# A nanobody against a Nonomuraea polyketide cyclase family protein

The starting design was a 121-residue nanobody that reached its CDR3 loop in among the helices and strands of its target, a Nonomuraea protein of the polyketide cyclase / dehydrase and lipid transport family.

Target sequence: MYAYEHALDTTAPAAAVWARYAAVNDWTAWDTGLLQVDLEGPFEVGTEGTMTPAGQHTVRFRIVELVTNELFTDETVVAGMTLRFIHRLTETETGTRVVHRVEITGPGAEQIGPAVTSDVPEAMAALVKLAEES

Starting nanobody: QVQLVESGGGLVQAGDSLRLSCAASGLTFPAYFMGWFRQAPGREREFVASIKRNGTPGYGTDSVKGRFAISRDNAKNTMYLQMNSLKPEDTAVYYCAALRSTYLSSALFYWGQGTQVTVSS

Co-folded model of the target and the binder:
């Protein structure tokens, strides 16, 4: 198993950060390699979604954990590996602690893990900047 | 748009060597993690080898390690897999992969169309 975790603090309240997670269709504004992200239902456990990268097949994911303003986890299965993306928010004295965790199981998890997680700190910094500006 | 094109596959005998190439376009190649996966008939696609942007290789199993060597040429946007001492168990379609994370969700795997490697005994 490969596991990676990154944390940062923001002055934004947890609800402001959560609003960015819940606006699934807006994820493409942050990732120009994606043409479309669709959630096939409400933002809750069991709902499936798709991401359409430019020039590639649609990738399916499923929400497997969700507690509003606190936690959501999505899961993808690819090439014999299971990837879980865990997003946790905790209130602090001055705002919110944001923790993103990636867990990968299956053959090759240790080798691909660094690539899957290489942009996590930069993506988190961009996320909290947007949450602070709302 | 991202495109990955494999070449260099073929029919060979046990003990032979092959060199696979993966030509990439539509991405900033030096910024991507690159890898090789393979799929034998009736099996799931499995990890073979990977190469970090700095050239550090990784290998999936001990039987691949020592026989296969992965490399990249960032100036040519090309990744290679040198396969030596081939065995019938190496028979598979070999896929080039480029990998990135999304901001909030799922990893994106960009795949080539694959190149067939067949090793006869």

Residues are numbered sequentially along each chain, without an antibody scheme. In CDR3, Leu104 lay against the target's Tyr21, Trp27 and Trp30, and Arg100 formed a salt bridge with target Asp31. The nanobody's Phe33 and Phe47 rested on the target helix around Ile112.

All structures and binding effects here were computed, and none was tested experimentally. Each round modified the best design so far, called the incumbent.

## CDR3 and the target's helices

Round 1 combined L99I, L104F and L108I. Besides Leu104 in its aromatic surroundings, this replaced Leu99, which touched target Ile112 and Ala115, and Leu108, which touched target Leu34 and Pro53. Per the model, the trio probably enhanced recognition, and it became the incumbent. Both isoleucines kept the old partners, while Phe104 also reached target Leu127. A ring plausibly suited this aromatic cluster, though the round could not apportion credit.

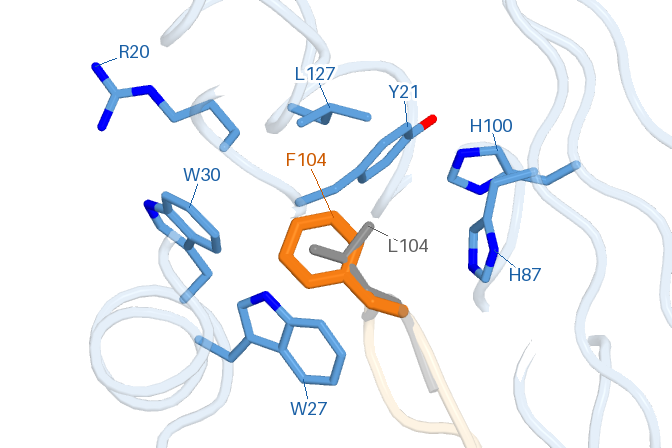
L104F, with the old side chain gray, the new one orange and target residues blue, including Tyr21, Trp27, Trp30 and Leu127. These views use one predicted model apiece and draw its polar contacts as dashes; the text goes by what most predictions agree on, which may be fewer bonds.

Round 2 made G58A, S101T and Y103F. Binder Gly58 had grazed target Gln111, Ser101 had touched target Val116, and Tyr103 had hydrogen-bonded to the backbone of target Trp30. This variant was predicted to bind more tightly, and all three substitutions were kept. Ala58 settled against Gln111, and Thr101 hydrogen-bonded to the target backbone at Val116 and Asp119. Phe103 gave up tyrosine's hydrogen bond but reached target Leu127 and Leu130, and its backbone bonded to target Asp31. Added nonpolar packing may have helped at any of these sites.

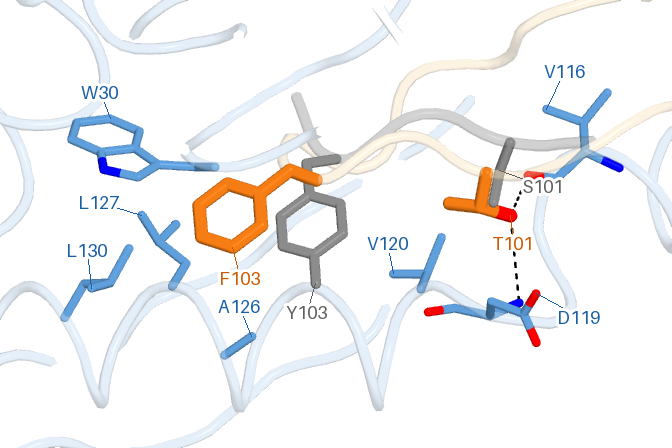
Y103F and S101T beside target Trp30, Val116, Asp119, Val120, Leu127 and Leu130.

Round 3 tried F33W in CDR1, where Phe33 lay on target Pro114 and Ala115. Affinity was estimated to be close to that of the incumbent, which stayed. Tryptophan touched the same residues, so its larger ring apparently found little more to cover.

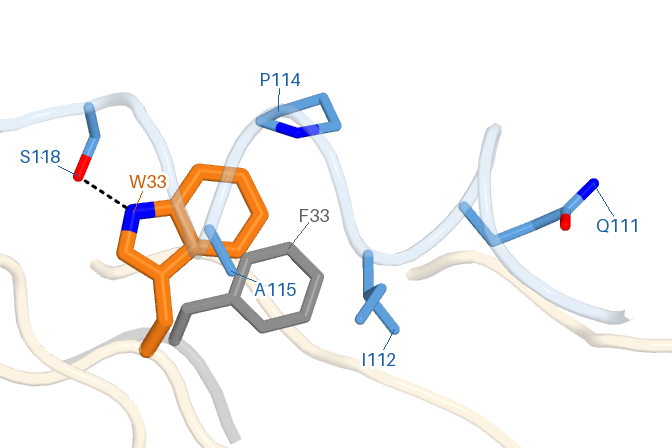
F33W near target Gln111, Ile112, Pro114, Ala115 and Ser118.

Round 4 made F104L alone, removing the ring that contacted target Arg20, Tyr21, Trp27, Trp30 and Leu127. Per the model, this probably impaired recognition severely, and Phe104 was retained. Leucine held on only to Trp27, and the backbone hydrogen bond to target His87 disappeared. This isolated change suggested that the broad, flat ring both filled the cluster and positioned the loop.

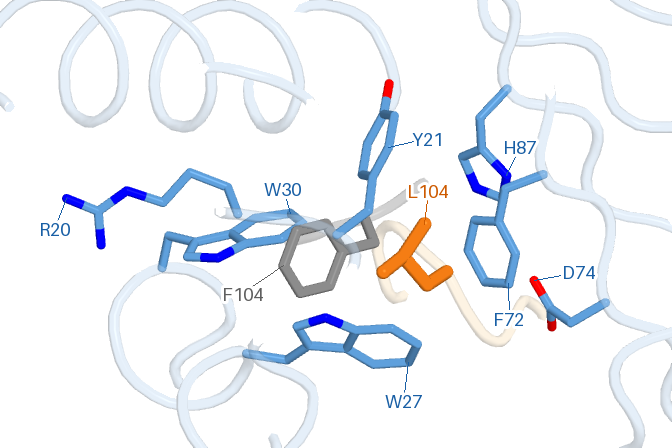
F104L among target Arg20, Tyr21, Trp27, Trp30 and His87.

## CDR3 against the strands

Round 5 introduced S106N, where the binder's serine rested on target Phe85. Binding was predicted to be tighter, and Asn106 joined the incumbent. It kept the Phe85 contact and hydrogen-bonded to target Asp74. The longer polar side chain may have fitted the space better, although the bond itself need not have been the cause.

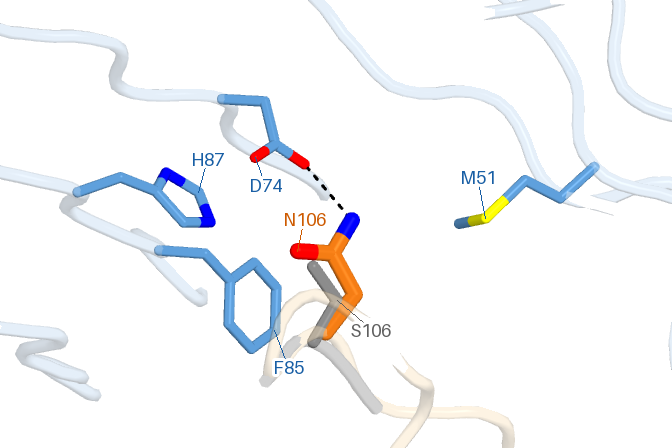
S106N with target Met51, Asp74, Phe85 and His87.

Round 6 combined I99L, S105G and N106R. Binder Ile99 had touched target Ile112, Ala115 and Val116, while Ser105 and Asn106 had hydrogen-bonded to target His100 and Asp74, respectively. The variant's estimated affinity was lower than the incumbent's, and it was dropped. Arg106 formed a salt bridge with Asp74, but Leu99 kept only Val116 and Gly105 lost the His100 bond. Those losses, or the cost of burying a charge, may have outweighed an attractive-looking ion pair.

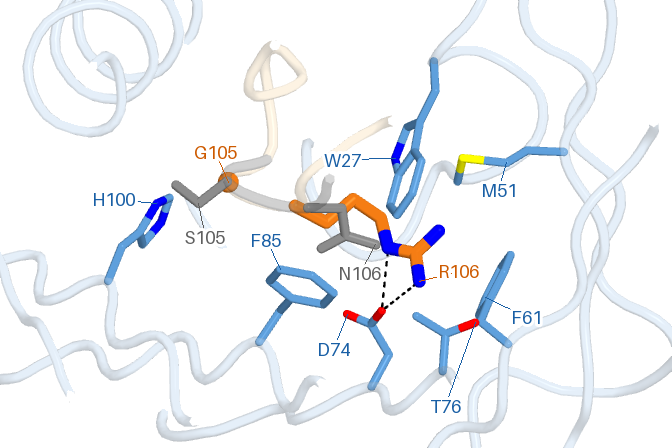
N106R and S105G near target Met51, Phe61, Asp74, Phe85 and His100.

## Around target Asp31 and the helix facing CDR2

Round 7 tried T102G, at a binder threonine that only brushed target Asp31 and Ala123. Per the model, it probably enhanced recognition, and it was carried forward. Glycine made the same faint contacts, and binder Asn106 lost its bond to target Asp74, so the contacts did not explain the gain. Glycine may have allowed a more comfortable backbone turn.

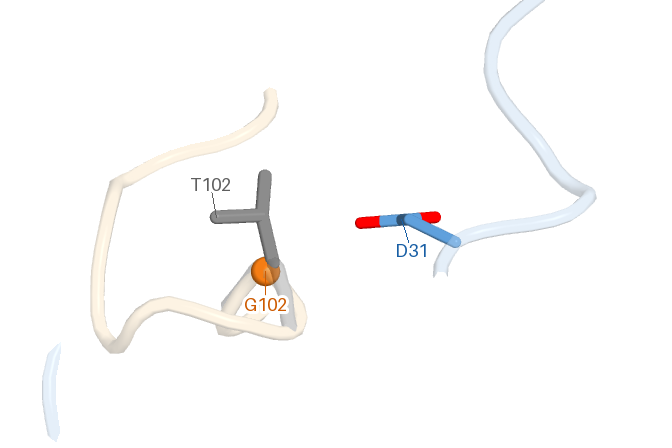
T102G beside target Asp31.

Round 8 made T101S, G102S and F104L. Binder Thr101 had lain against target Asp119 and Val120, Gly102 near target Asp31, and Phe104 in the aromatic cluster. The variant was predicted to bind far more loosely and was set aside. Ser101 kept its hydrogen bonds but lost Val120, Ser102 made little contact, and Leu104 lost target Arg20 and Trp30. Given round 4, the missing ring was a likely contributor.

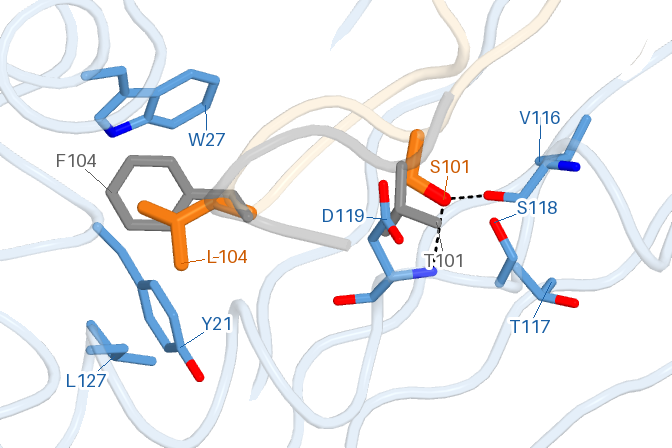
F104L and T101S with target Tyr21, Trp27, Val116, Asp119 and Leu127.

Round 9 tested A58S in CDR2, where alanine leaned on target Gln111. Estimated affinity was about that of the incumbent, so Ala58 remained. Serine met the same glutamine, and its hydroxyl seemingly added nothing useful.

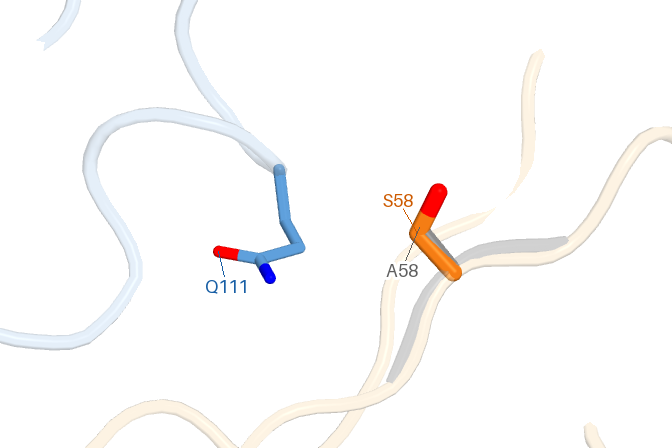
A58S beside target Gln111.

Round 10 combined R53H, F103N and Y110S. Binder Arg53 had a hydrogen bond to target Ser118 and a salt bridge to target Asp119. Phe103 touched target Ala126, Leu127 and Leu130, and Tyr110 covered target Pro53 and Gln56. Per the model, recognition was probably greatly impaired, and the incumbent stood. His53 had no stable partner, Ser110 scarcely reached Gln56, and Asn103 traded those nonpolar contacts for hydrogen bonds at target Trp30 and Asp31. The new bonds apparently could not offset the combined losses.

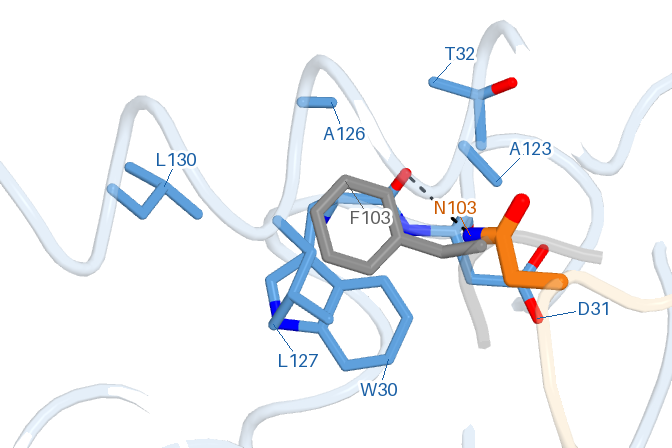
F103N among target Trp30, Asp31, Ala123, Ala126, Leu127 and Leu130.

## The loop near target His100 and Phe85

Round 11 made S105N, where the binder's serine hydrogen-bonded to target His100 and touched target Val120. The variant was predicted to bind much like the incumbent and was not adopted. Asn105 bonded to the target backbone at Ile86 and Arg101, while its binder neighbors Phe103, Phe104 and Asn106 each lost some packing. Gains and losses may have cancelled.

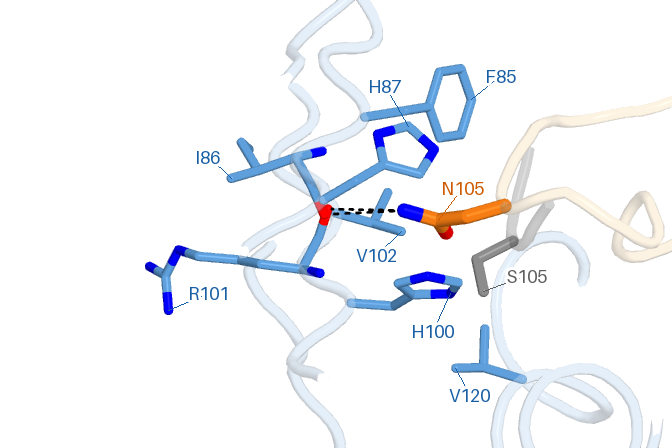
S105N with target Phe85, Ile86, His87, His100 and Arg101.

Round 12 tried S105V, replacing the same His100-bonded serine. Affinity was estimated to be lower than the incumbent's, so Ser105 stayed. Valine lay instead against target Trp27, Met51 and Phe61. Its side chain could not hydrogen-bond as serine and asparagine had, which suggested a preference for a polar group here.

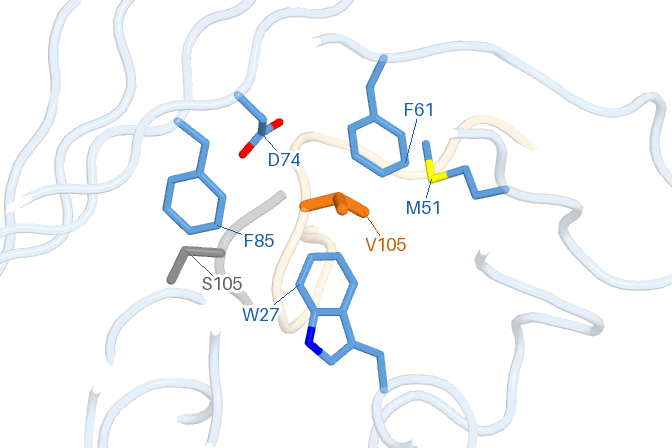
S105V near target Trp27, Met51 and Phe61, with the old binder laid onto the new pose.

Round 13 combined F33L, R100L and S105N. Binder Phe33 had covered target Pro114, Ala115 and Ser118, Arg100 had paired with target Asp31, and Ser105 had bonded to target His100. Per the model, recognition probably suffered severely, and the variant was discarded. It could not be placed reliably on the target, leaving no contacts to interpret. Since S105N alone was tolerated, suspicion fell on the lost ring, the lost charge or the combination.

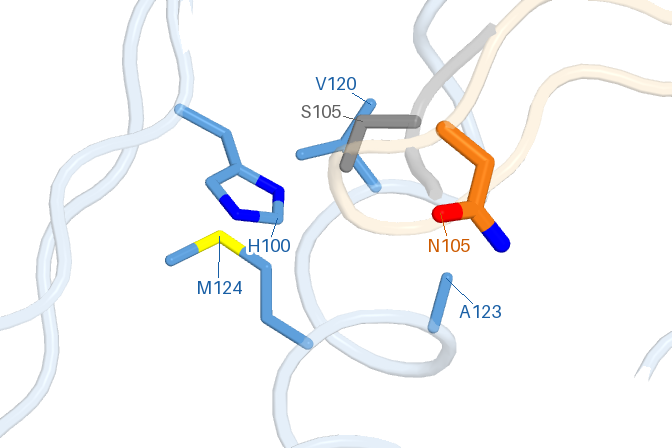
S105N near target His100, Val120, Ala123 and Met124, with the variant laid onto the earlier design's pose.

Round 14 made Y59T, S105I and A107F. The backbone of binder Tyr59 had bonded to target Gln111, Ser105 had engaged target His100, and Ala107 had sat against target Phe85 and Val116. Binding was predicted to be much looser, and the incumbent held. Thr59 only grazed Gln111, Ile105 moved to target Trp27, and Phe107 added target Thr76, Val78 and Leu83. Binder Phe103 and Phe104 both lost packing, so the extra bulk may have displaced the loop.

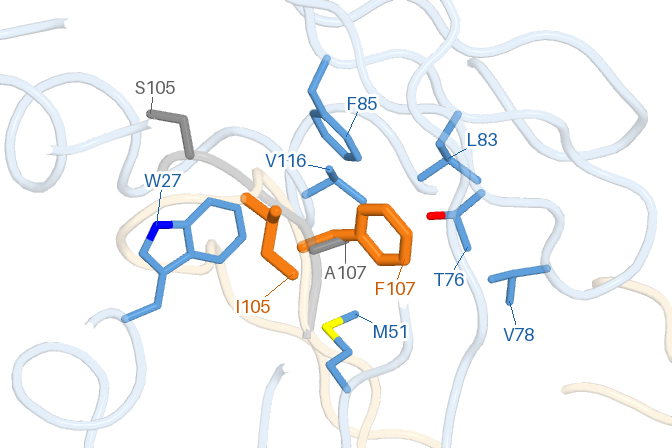
S105I and A107F near target Trp27, Thr76, Val78, Leu83 and Phe85, with the old binder laid onto the new pose.

Round 15 combined F104M, N106R and I108N. Binder Phe104 had occupied the aromatic cluster, Asn106 had touched target Phe85, and Ile108 had met target Leu34 and Pro53. Estimated affinity was far below that of the incumbent, which was kept. The model gave no trustworthy arrangement of the complex. Removing a ring while adding charge and polarity may have been costly, but no single substitution could be blamed.

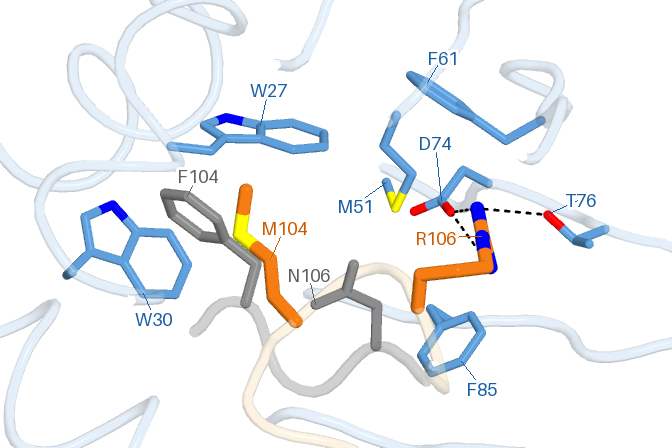
F104M and N106R with target Trp27, Trp30, Met51, Asp74 and Phe85.

## The whole interface

The best design emerged from round 7 and carried G58A, L99I, S101T, T102G, Y103F, L104F, S106N and L108I. It was predicted to bind far better than the start, with a confidently modelled interface.

Final nanobody: QVQLVESGGGLVQAGDSLRLSCAASGLTFPAYFMGWFRQAPGREREFVASIKRNGTPAYGTDSVKGRFAISRDNAKNTMYLQMNSLKPEDTAVYYCAAIRTGFFSNAIFYWGQGTQVTVSS

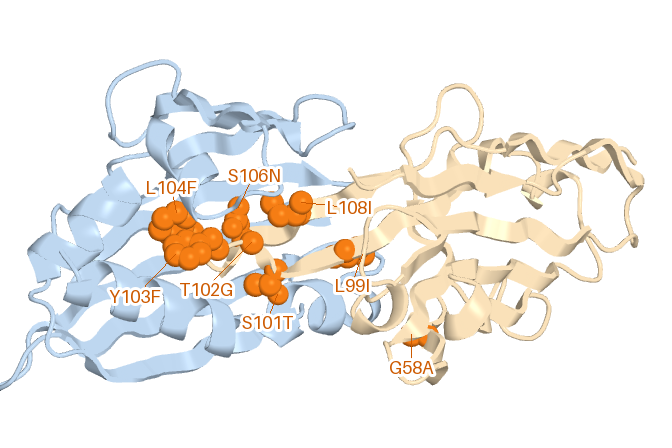
The final complex, with the target pale blue, the binder pale orange and side chains that differ from the start as orange spheres.

The predictions favored a CDR3 anchored by aromatic rings. The clearest case was binder Phe104 among the target's Tyr21, Trp27 and Trp30. Phe103 against the neighboring helix had support only from combined substitutions, as did the binder's Ile99, Thr101 and Ile108. Around the rings, single substitutions favored glycine at 102, a small polar residue at 105 and asparagine at 106.

The favored design also kept binder Arg53 and Arg100 opposite target Asp119 and Asp31, and rings at binder positions 33 and 110, though none of these features was removed alone. Tryptophan at 33 and serine at 58 offered no predicted gain. The predictions argued against leucine at 104 and valine at 105 and, less directly, against arginine at 106, bulk at 107 and polar replacements at 103 or 108.